User: The target is a DUF2171 domain-containing protein from Sphingomonadaceae.

Target sequence: MSDDGQTSWPTESGFVRKGMTVIDAEGAVLGVVDRVDGQEVLLAEAGHPFITVSEIDGIDGERILLAPRGDATFGLGAEP

Starting nanobody, numbered sequentially along the chain: QVQLQESGGGLVQAGGSLRLSCAVSGSISRIVITDWYRQAPGKQRELVASLNSYGYTNYADSVKGRFTITRDNAKNTVYLQMNSLKPEDTAVYYCHADIPLPSNPGRVHQYWGQGTQVTVSS

Predicted structure:
């Protein structure tokens, strides 16, 4: 855990950096990265406190792209 | 209709400089993320530089210290200043941007330019 200097965190999907924009598979902006804590990518937005590293489909420049969740069948809330 | 149009490409001697421009036109209020990509013949497209609305930048290792991405919000124009050019920088350079939809500003759409050729001779 970094207290005051860490702005980049390695993950299996690549480096996640503070300030990266998180965009879901439908193009919705969920927020920006505040920090990474274990497997959780914490967002600065009140409505989306985190995503998990396993949800990341790709990291490209200053954006994190989330994987499609299969929401056409049951909606996203069924499998957090 | 949002359009991205690159300019400023061309032929330049090794060690020279070029500045690429990407003019964003249409009914837009801001650009959330903008990037430059490049693709040399027979190679995969690669990210060159990226800039978001918070001012964070990212550069490919191969261009760090030589290339600078900037944005002029008043003109909705993104620039890539390329210094100390090498033959390895020869590629088609593409502008890319995430821009809010007018009808749903919480959601972005991705836009690509047509590309501009940069050729660096030795």
């Amino acid at each position: 855990m970094s207290d005051d200097g860490q702005t980049s965190w390695p993950t299996e999907s690549g480096f996640v950096r503070k300030g990266m924009t998180v965009i879901d598979a439908e193009g919705a902006v969920l927020g920006v990265v505040d920090r990474v804590d274990g497997q959780e990518v914490l967002l600065a937005e009140a409505g989306h406190p985190f995503i998990t590293v396993s949800e990341i489909d790709g990291i490209d420049g200053e954006r994190i792209l989330l994987a499609p969740r299969g929401d056409a069948t049951f909606g996203l809330g069924a499998e957090p | 209709q949002v359009q991205l149009q690159e300019s400023g490409g061309g032929l330049v001697q090794a060690g020279g400089s070029l500045r690429l421009s990407c003019a964003v036109s249409g009914s837009i209020s801001r650009i959330v993320i903008t990037d430059w990509y490049r693709q040399a013949p027979g190679k995969q497209r690669e990210l060159v530089a990226s800039l978001n609305s918070y001012g964070y930048t990212n550069y490919a290792d191969s261009v760090k210290g030589r290339f600078t991405i900037t944005r002029d919000n008043a003109k909705n124009t993104v620039y890539l200043q390329m210094n100390s050019l090498k033959p390895e920088d020869t590629a088609v350079y593409y502008c890319h941007a995430d821009i809010p939809l007018p009808s749903n500003p919480g959601r972005v759409h991705q836009y690509w330019g047509q590309g501009t050729q940069v050729t660096v001779s030795s």

Advisor: All structures and changes in binding described here come from computation, and none is a measurement.

User: The binder's Tyr54, in CDR2, rests against target Val32. Does the p.Tyr54Trp variant bind more tightly than the starting design?

Advisor: Yes, it is predicted to bind more tightly, and it becomes the reference for further substitutions. Trp54 keeps the Val32 contact, reaches target Thr21 and hydrogen-bonds to target Glu45, while binder Arg107 loses touch with target Ala28. The larger ring probably covers more of this strand surface.

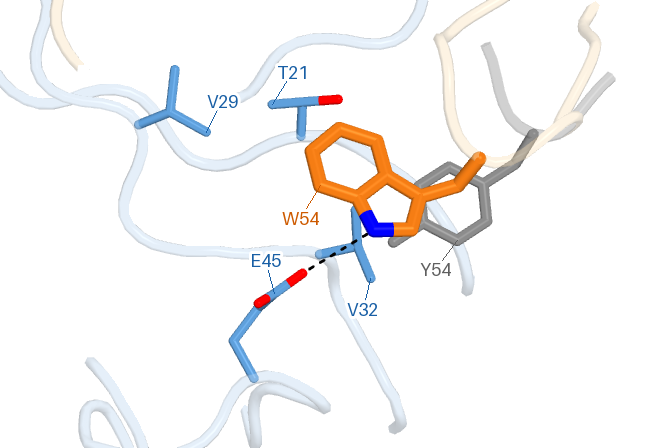
The p.Tyr54Trp site with target Thr21, Val29, Val32 and Glu45, showing the old side chain in gray, the new one in orange and target residues in blue. In every panel, a dashed line is a polar contact in that particular model; some don't hold up in repeat predictions, and the text doesn't count them.

User: Ser50, also in CDR2, lies against target Glu62. Should p.Ser50Leu be avoided?

Advisor: Yes, predicted binding drops sharply. The variant has no reliable modelled placement, so its contacts are unknown. There may be too little room for leucine here.

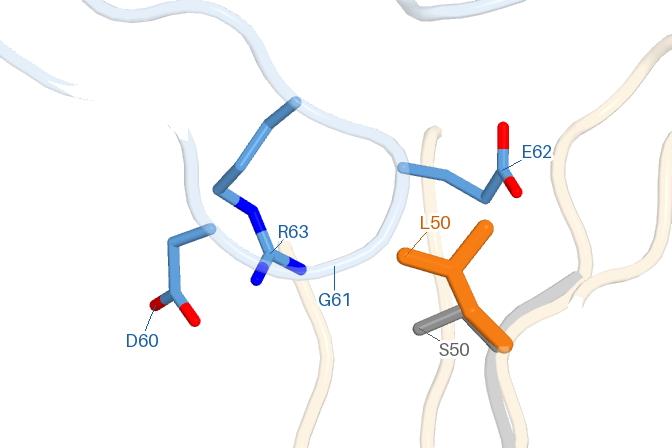
The p.Ser50Leu variant laid onto the reference pose, with target Asp60, Gly61, Glu62 and Arg63.

User: Asp98 in CDR3 forms a salt bridge with target Arg63. What is the impact of p.Asp98Glu?

Advisor: Computed binding strength decreases, and the docking becomes uncertain. Glutamate keeps the negative charge but is one methylene longer, which suggests that the bridge depends on reach as well as charge.

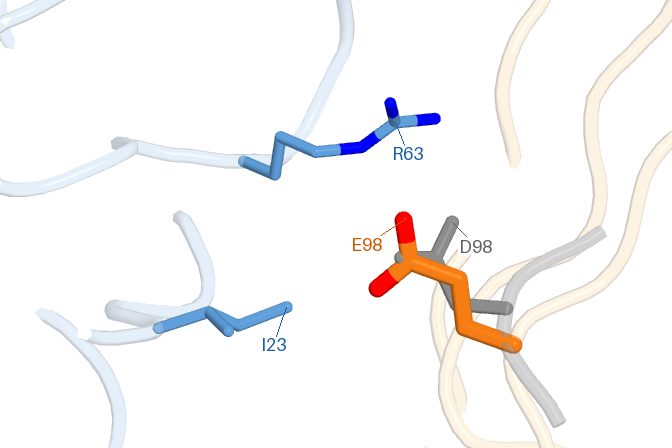
Close-up of p.Asp98Glu with target Ile23 and Arg63.

User: Tyr56 in CDR2 sits against target Lys18 and Gly19. Is p.Tyr56Arg expected to enhance or reduce affinity?

Advisor: It is expected to reduce it greatly, and no dependable arrangement of the complex emerges. Arginine removes a flat ring and brings positive charge near the target's Lys18 and Arg17, either of which could be costly.

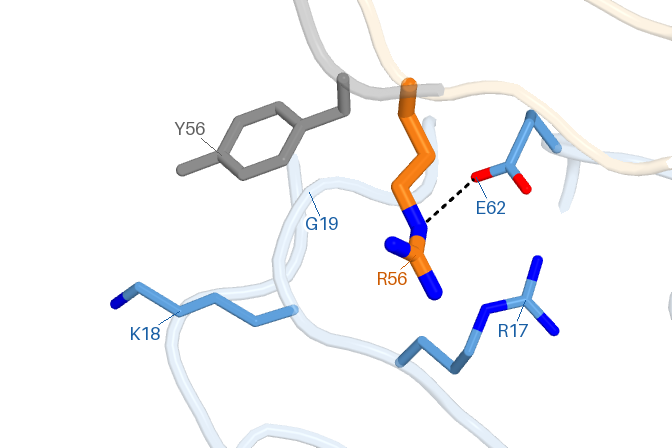
Close-up of p.Tyr56Arg with target Arg17, Lys18, Gly19 and Glu62.

User: Does p.Asp98Arg, replacing the aspartate paired with target Arg63, leave binding unchanged?

Advisor: No, predicted binding goes far down, with no trustworthy pose. Reversing the charge likely turns attraction to Arg63 into repulsion, besides adding bulk.

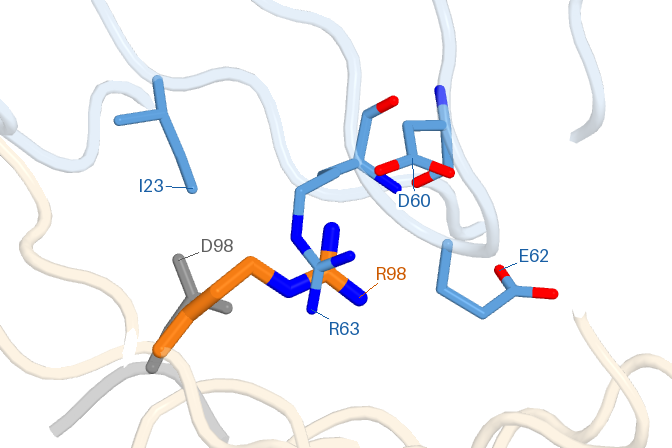
The p.Asp98Arg variant laid onto the reference pose, with target Ile23, Asp60, Glu62 and Arg63.

User: The reference's Trp54 touches target Thr21 and Val32 and hydrogen-bonds to Glu45. Does p.Trp54Ser bind more tightly?

Advisor: No, it is predicted to bind less tightly, and its position on the target is unclear. Serine is presumably too small to span that patch. Together with tryptophan's advantage over tyrosine, this points to a preference for a broad ring, so Trp54 stays.

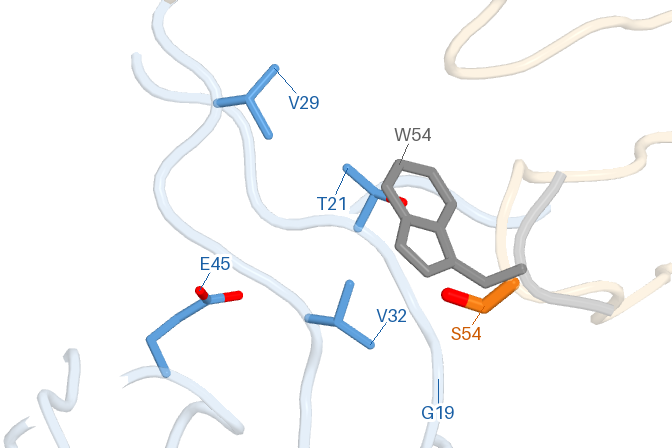
Close-up of p.Trp54Ser with target Gly19, Thr21, Val29, Val32 and Glu45.

User: Arg107 in CDR3 leans on target Glu26 and Gly27 and hydrogen-bonds to the Glu26 backbone. Should p.Arg107Lys be avoided?

Advisor: Not necessarily; it is about neutral in the predictions, and the reference keeps arginine. Lys107 touches the same residues without the hydrogen bond. A long, positively charged side chain seems to be enough beside this acidic loop.

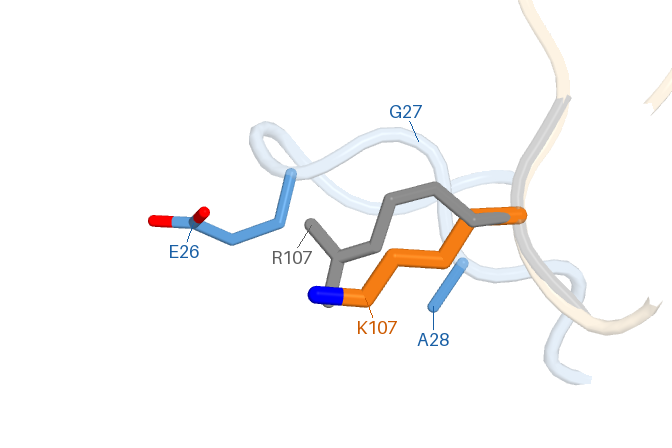
Close-up of p.Arg107Lys with target Glu26, Gly27 and Ala28.

User: The binder's own Val32, in CDR1, only grazes target Thr21 and Val29. How does p.Val32Arg affect binding strength?

Advisor: Predicted strength decreases greatly, and the complex cannot be modelled with confidence. Such light contacts hardly explain the loss, though a long, charged side chain might crowd the interface or disturb CDR1.

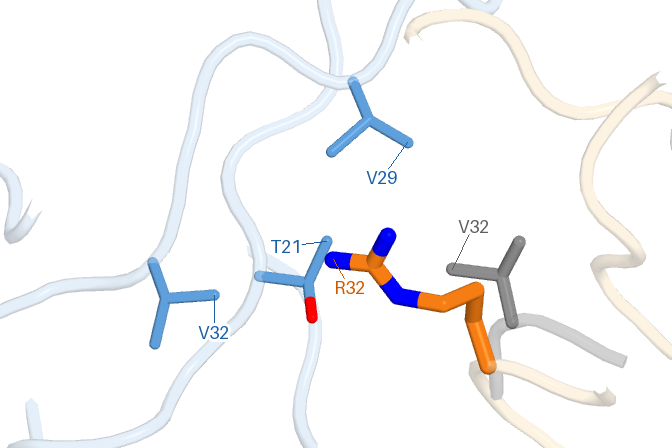
Close-up of the binder's p.Val32Arg with target Thr21, Val29 and Val32.

User: Asn58 in CDR2 contacts target Arg17 and Glu62, with a hydrogen bond to Arg17 and another from its own backbone to Glu62. Is p.Asn58Tyr likely to be affinity-enhancing or affinity-reducing?

Advisor: It is expected to be enhancing, and the reference now carries p.Tyr54Trp + p.Asn58Tyr. Tyr58 lies against both Arg17 and Glu62, although the hydrogen bonds disappear. Aromatic rings pair well with arginine, and the wider contact plausibly outweighs those bonds.

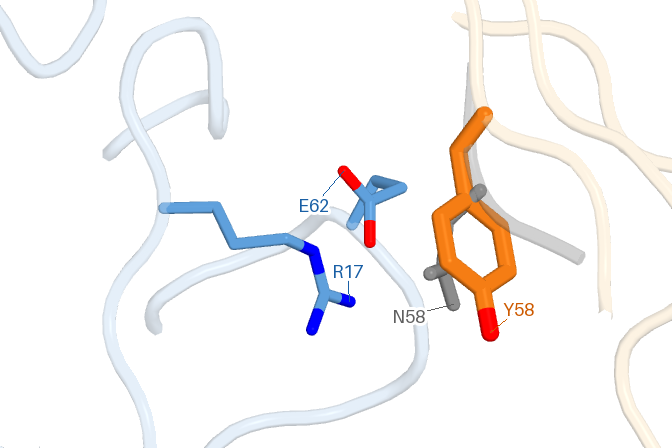
Close-up of p.Asn58Tyr with target Arg17 and Glu62.

User: In this reference, Asp98 both presses against target Arg63 and forms a salt bridge with it. Does binding stay the same with p.Asp98Ile?

Advisor: No, computed binding falls steeply, and the binder finds no well-defined placement. Isoleucine cannot form the bridge and would put a branched, nonpolar group next to the charge of Arg63.

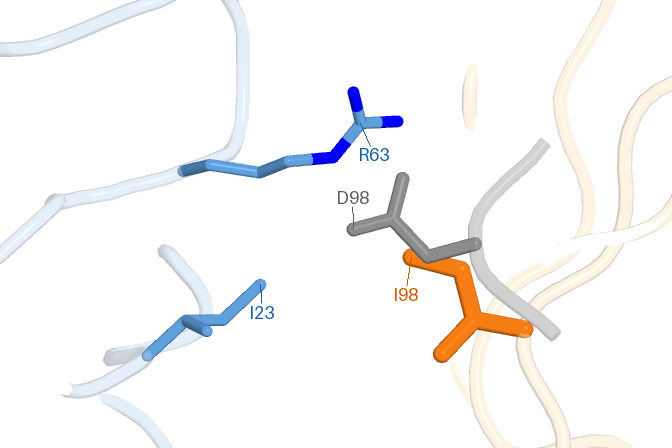
Close-up of p.Asp98Ile with target Ile23 and Arg63.

User: Val108 in CDR3 nestles against target Ile23, Gly27 and Val29, and shares a backbone-to-backbone hydrogen bond with Gly27. Does p.Val108Asn bind more tightly than the reference?

Advisor: No, it is predicted to bind much less tightly, with an unreliable pose. Asparagine has the same backbone groups, so the likelier problem is its polar side chain facing the hydrophobic Ile23 and Val29.

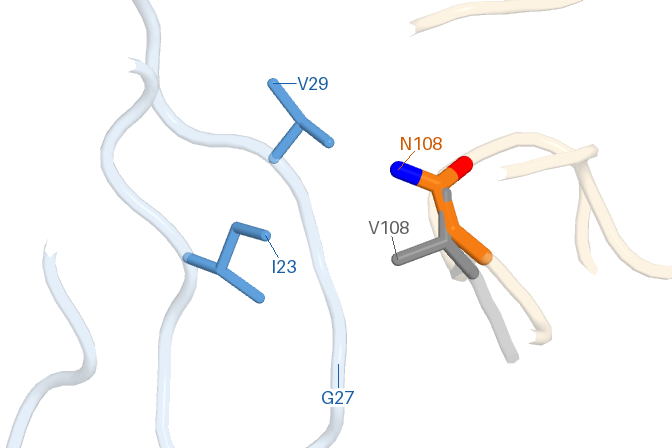
Close-up of p.Val108Asn with target Ile23, Gly27 and Val29.

User: Pro100 in CDR3 makes no consistent contact with the target. Is p.Pro100Leu one to avoid?

Advisor: No, it boosts predicted binding and joins p.Tyr54Trp + p.Asn58Tyr in the reference. Leu100 makes no consistent contact either, and binder Arg107 loses a salt bridge with target Glu26 and its contact with Gly27. The contacts therefore don't explain the gain. Removing proline's backbone restraint may let CDR3 settle differently.

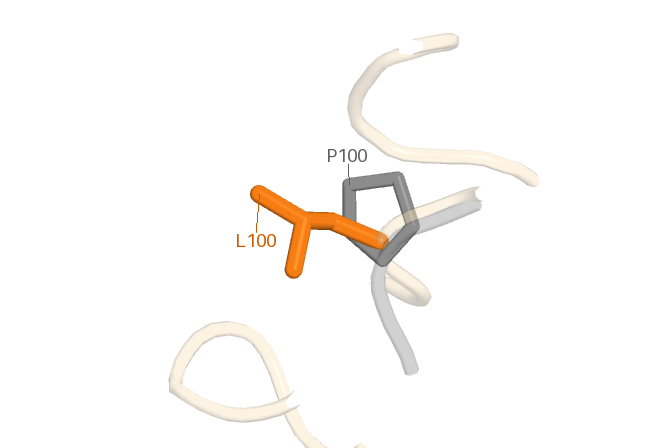
Close-up of p.Pro100Leu, with no target residue near enough to be drawn.

User: Asp35 in CDR1 also forms a salt bridge with target Arg63. What does p.Asp35Ala do to binding strength?

Advisor: Modelled strength decreases sharply. Ala35 has no lasting target contact, binder Asp98 lies less snugly against Arg63, and binder Ile33 shifts from target Glu62 to Thr21. Arg63 appears to need both aspartates, with Asp98 unable to compensate alone.

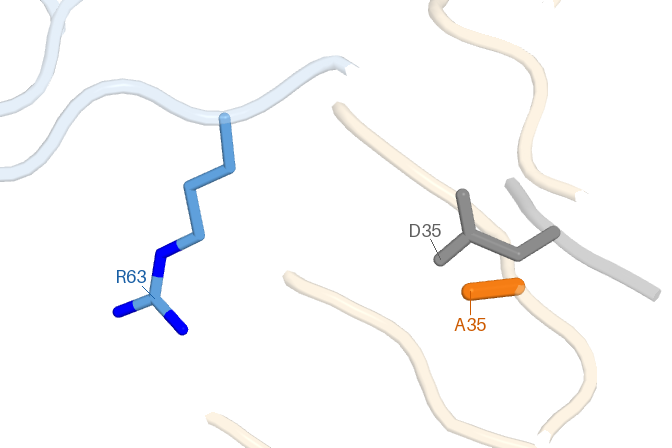
Close-up of p.Asp35Ala with target Arg63.

User: With Asp98 lying against target Arg63 and paired with its charge, should p.Asp98Leu raise or lower affinity?

Advisor: It is expected to lower it considerably. Leu98 merely brushes target Ile23, Arg63 and Leu76. Elsewhere in the binder, His96 loses its hydrogen bond to Arg63, Val108 leaves Ile23, and Ile33 trades Glu62 for Thr21. Leucine is close to aspartate in shape, so the missing charge is the probable cause. This fits the milder predicted loss with glutamate than with arginine or isoleucine.

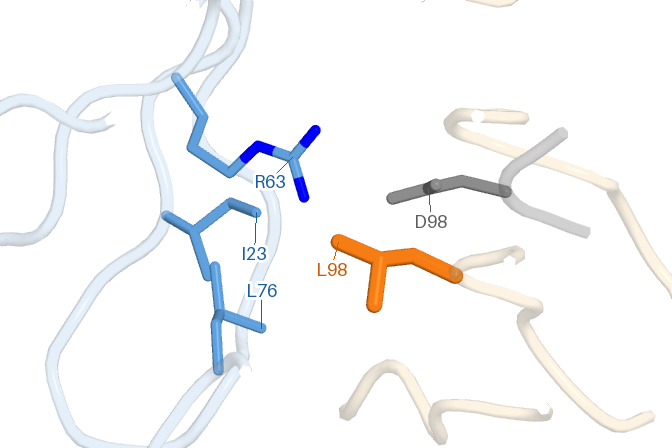
Close-up of p.Asp98Leu with target Ile23, Arg63 and Leu76.

User: Arg107 now rests on target Glu26 and hydrogen-bonds to its backbone. Does p.Arg107Gly leave binding unchanged?

Advisor: No, predicted binding goes down a long way. Gly107 only skims target Gly27, binder His96 loses its hydrogen bond to Arg63, and binder Ile33 moves from Glu62 to Thr21. Since lysine is tolerated, the loss probably reflects the absence of a long, basic side chain, or a floppier loop, more than the missing bond to Glu26.

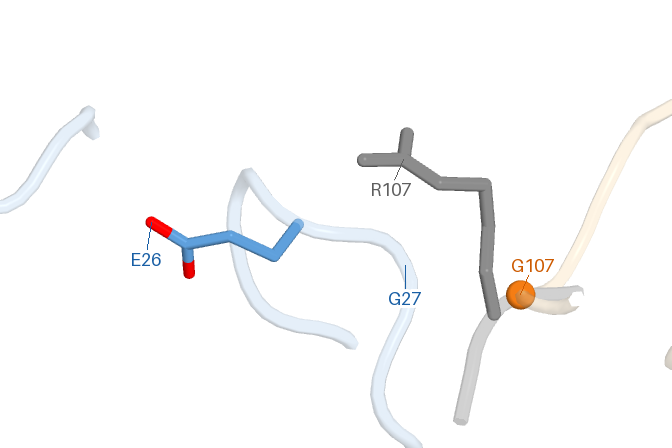
Close-up of p.Arg107Gly with target Glu26 and Gly27.

User: In the current reference, binder Val32 sits against target Val29. Does p.Val32Tyr give tighter binding?

Advisor: No, the prediction is for weaker binding. Tyr32 still touches Val29, while binder Ile33 swaps target Glu62 for Thr21, and target Gly27 gains contact with Arg107 but loses its packing with Val108. The ring gains no new partner and seems to nudge the interface. As with arginine, a side chain larger than valine appears to fit poorly.

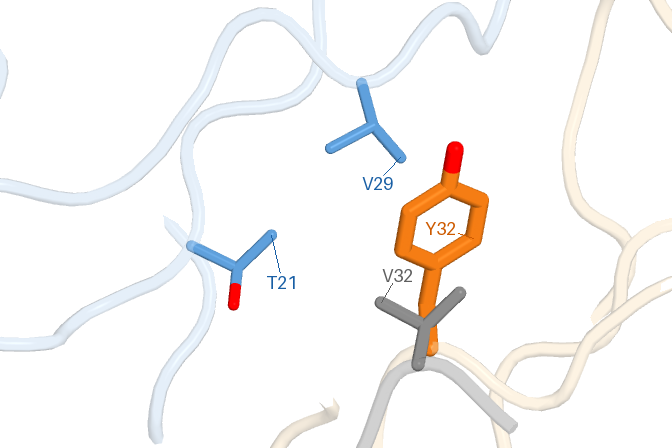
Close-up of the binder's p.Val32Tyr with target Thr21 and Val29.

User: Ser50 still lies against target Glu62. Should p.Ser50Arg be avoided?

Advisor: Yes, computed binding drops heavily, and no convincing pose results. Arginine could in principle pair with the target's Asp60 or Glu62, but the similarly large loss with leucine suggests that space is the limit here.

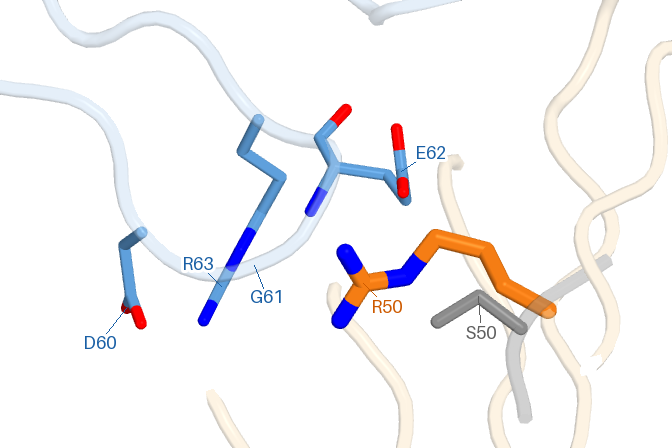
Close-up of p.Ser50Arg with target Asp60, Gly61, Glu62 and Arg63.

User: Which design is best overall?

Advisor: The one with p.Tyr54Trp + p.Asn58Tyr + p.Pro100Leu. It is predicted to bind far better than the starting nanobody, and its interface is modelled with confidence.

Final sequence: QVQLQESGGGLVQAGGSLRLSCAVSGSISRIVITDWYRQAPGKQRELVASLNSWGYTYYADSVKGRFTITRDNAKNTVYLQMNSLKPEDTAVYYCHADILLPSNPGRVHQYWGQGTQVTVSS

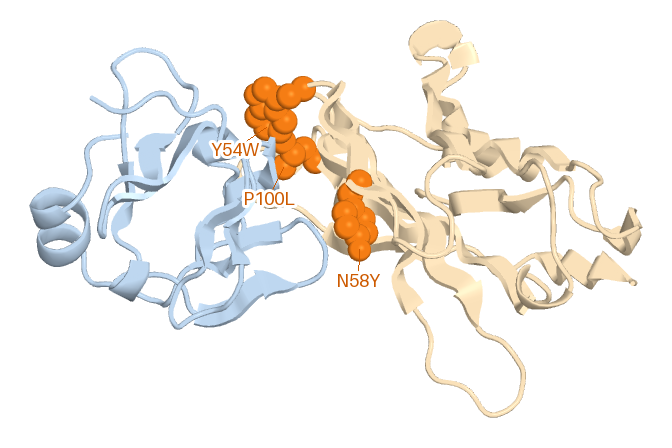
The whole final complex, with the target in pale blue, the binder in pale orange and the side chains that differ from the start as orange spheres.

User: What does this target want from a binder?

Advisor: The predictions favor short acidic side chains around target Arg63. The binder's Asp35 and Asp98 form salt bridges with it, and His96 adds a hydrogen bond.

In CDR2 they favor aromatic rings: Trp54 over target Thr21, Val29, Gly31 and Val32, Tyr56 against Lys18 and Gly19, and Tyr58 against Arg17 and Glu62. In CDR3 they favor hydrophobic Val108 near target Ile23, its backbone bonded to Gly27, and arginine or lysine at 107 beside target Glu26. Leucine is preferred to proline at 100, for reasons that remain unclear. Binder positions 32 and 50 do best staying compact, as valine and serine.

The changes to avoid, going by the predictions, are removing either aspartate's charge, lengthening Asp98, shrinking 54 or 107, putting arginine at 56, making 108 polar, and adding bulk at 32 or 50.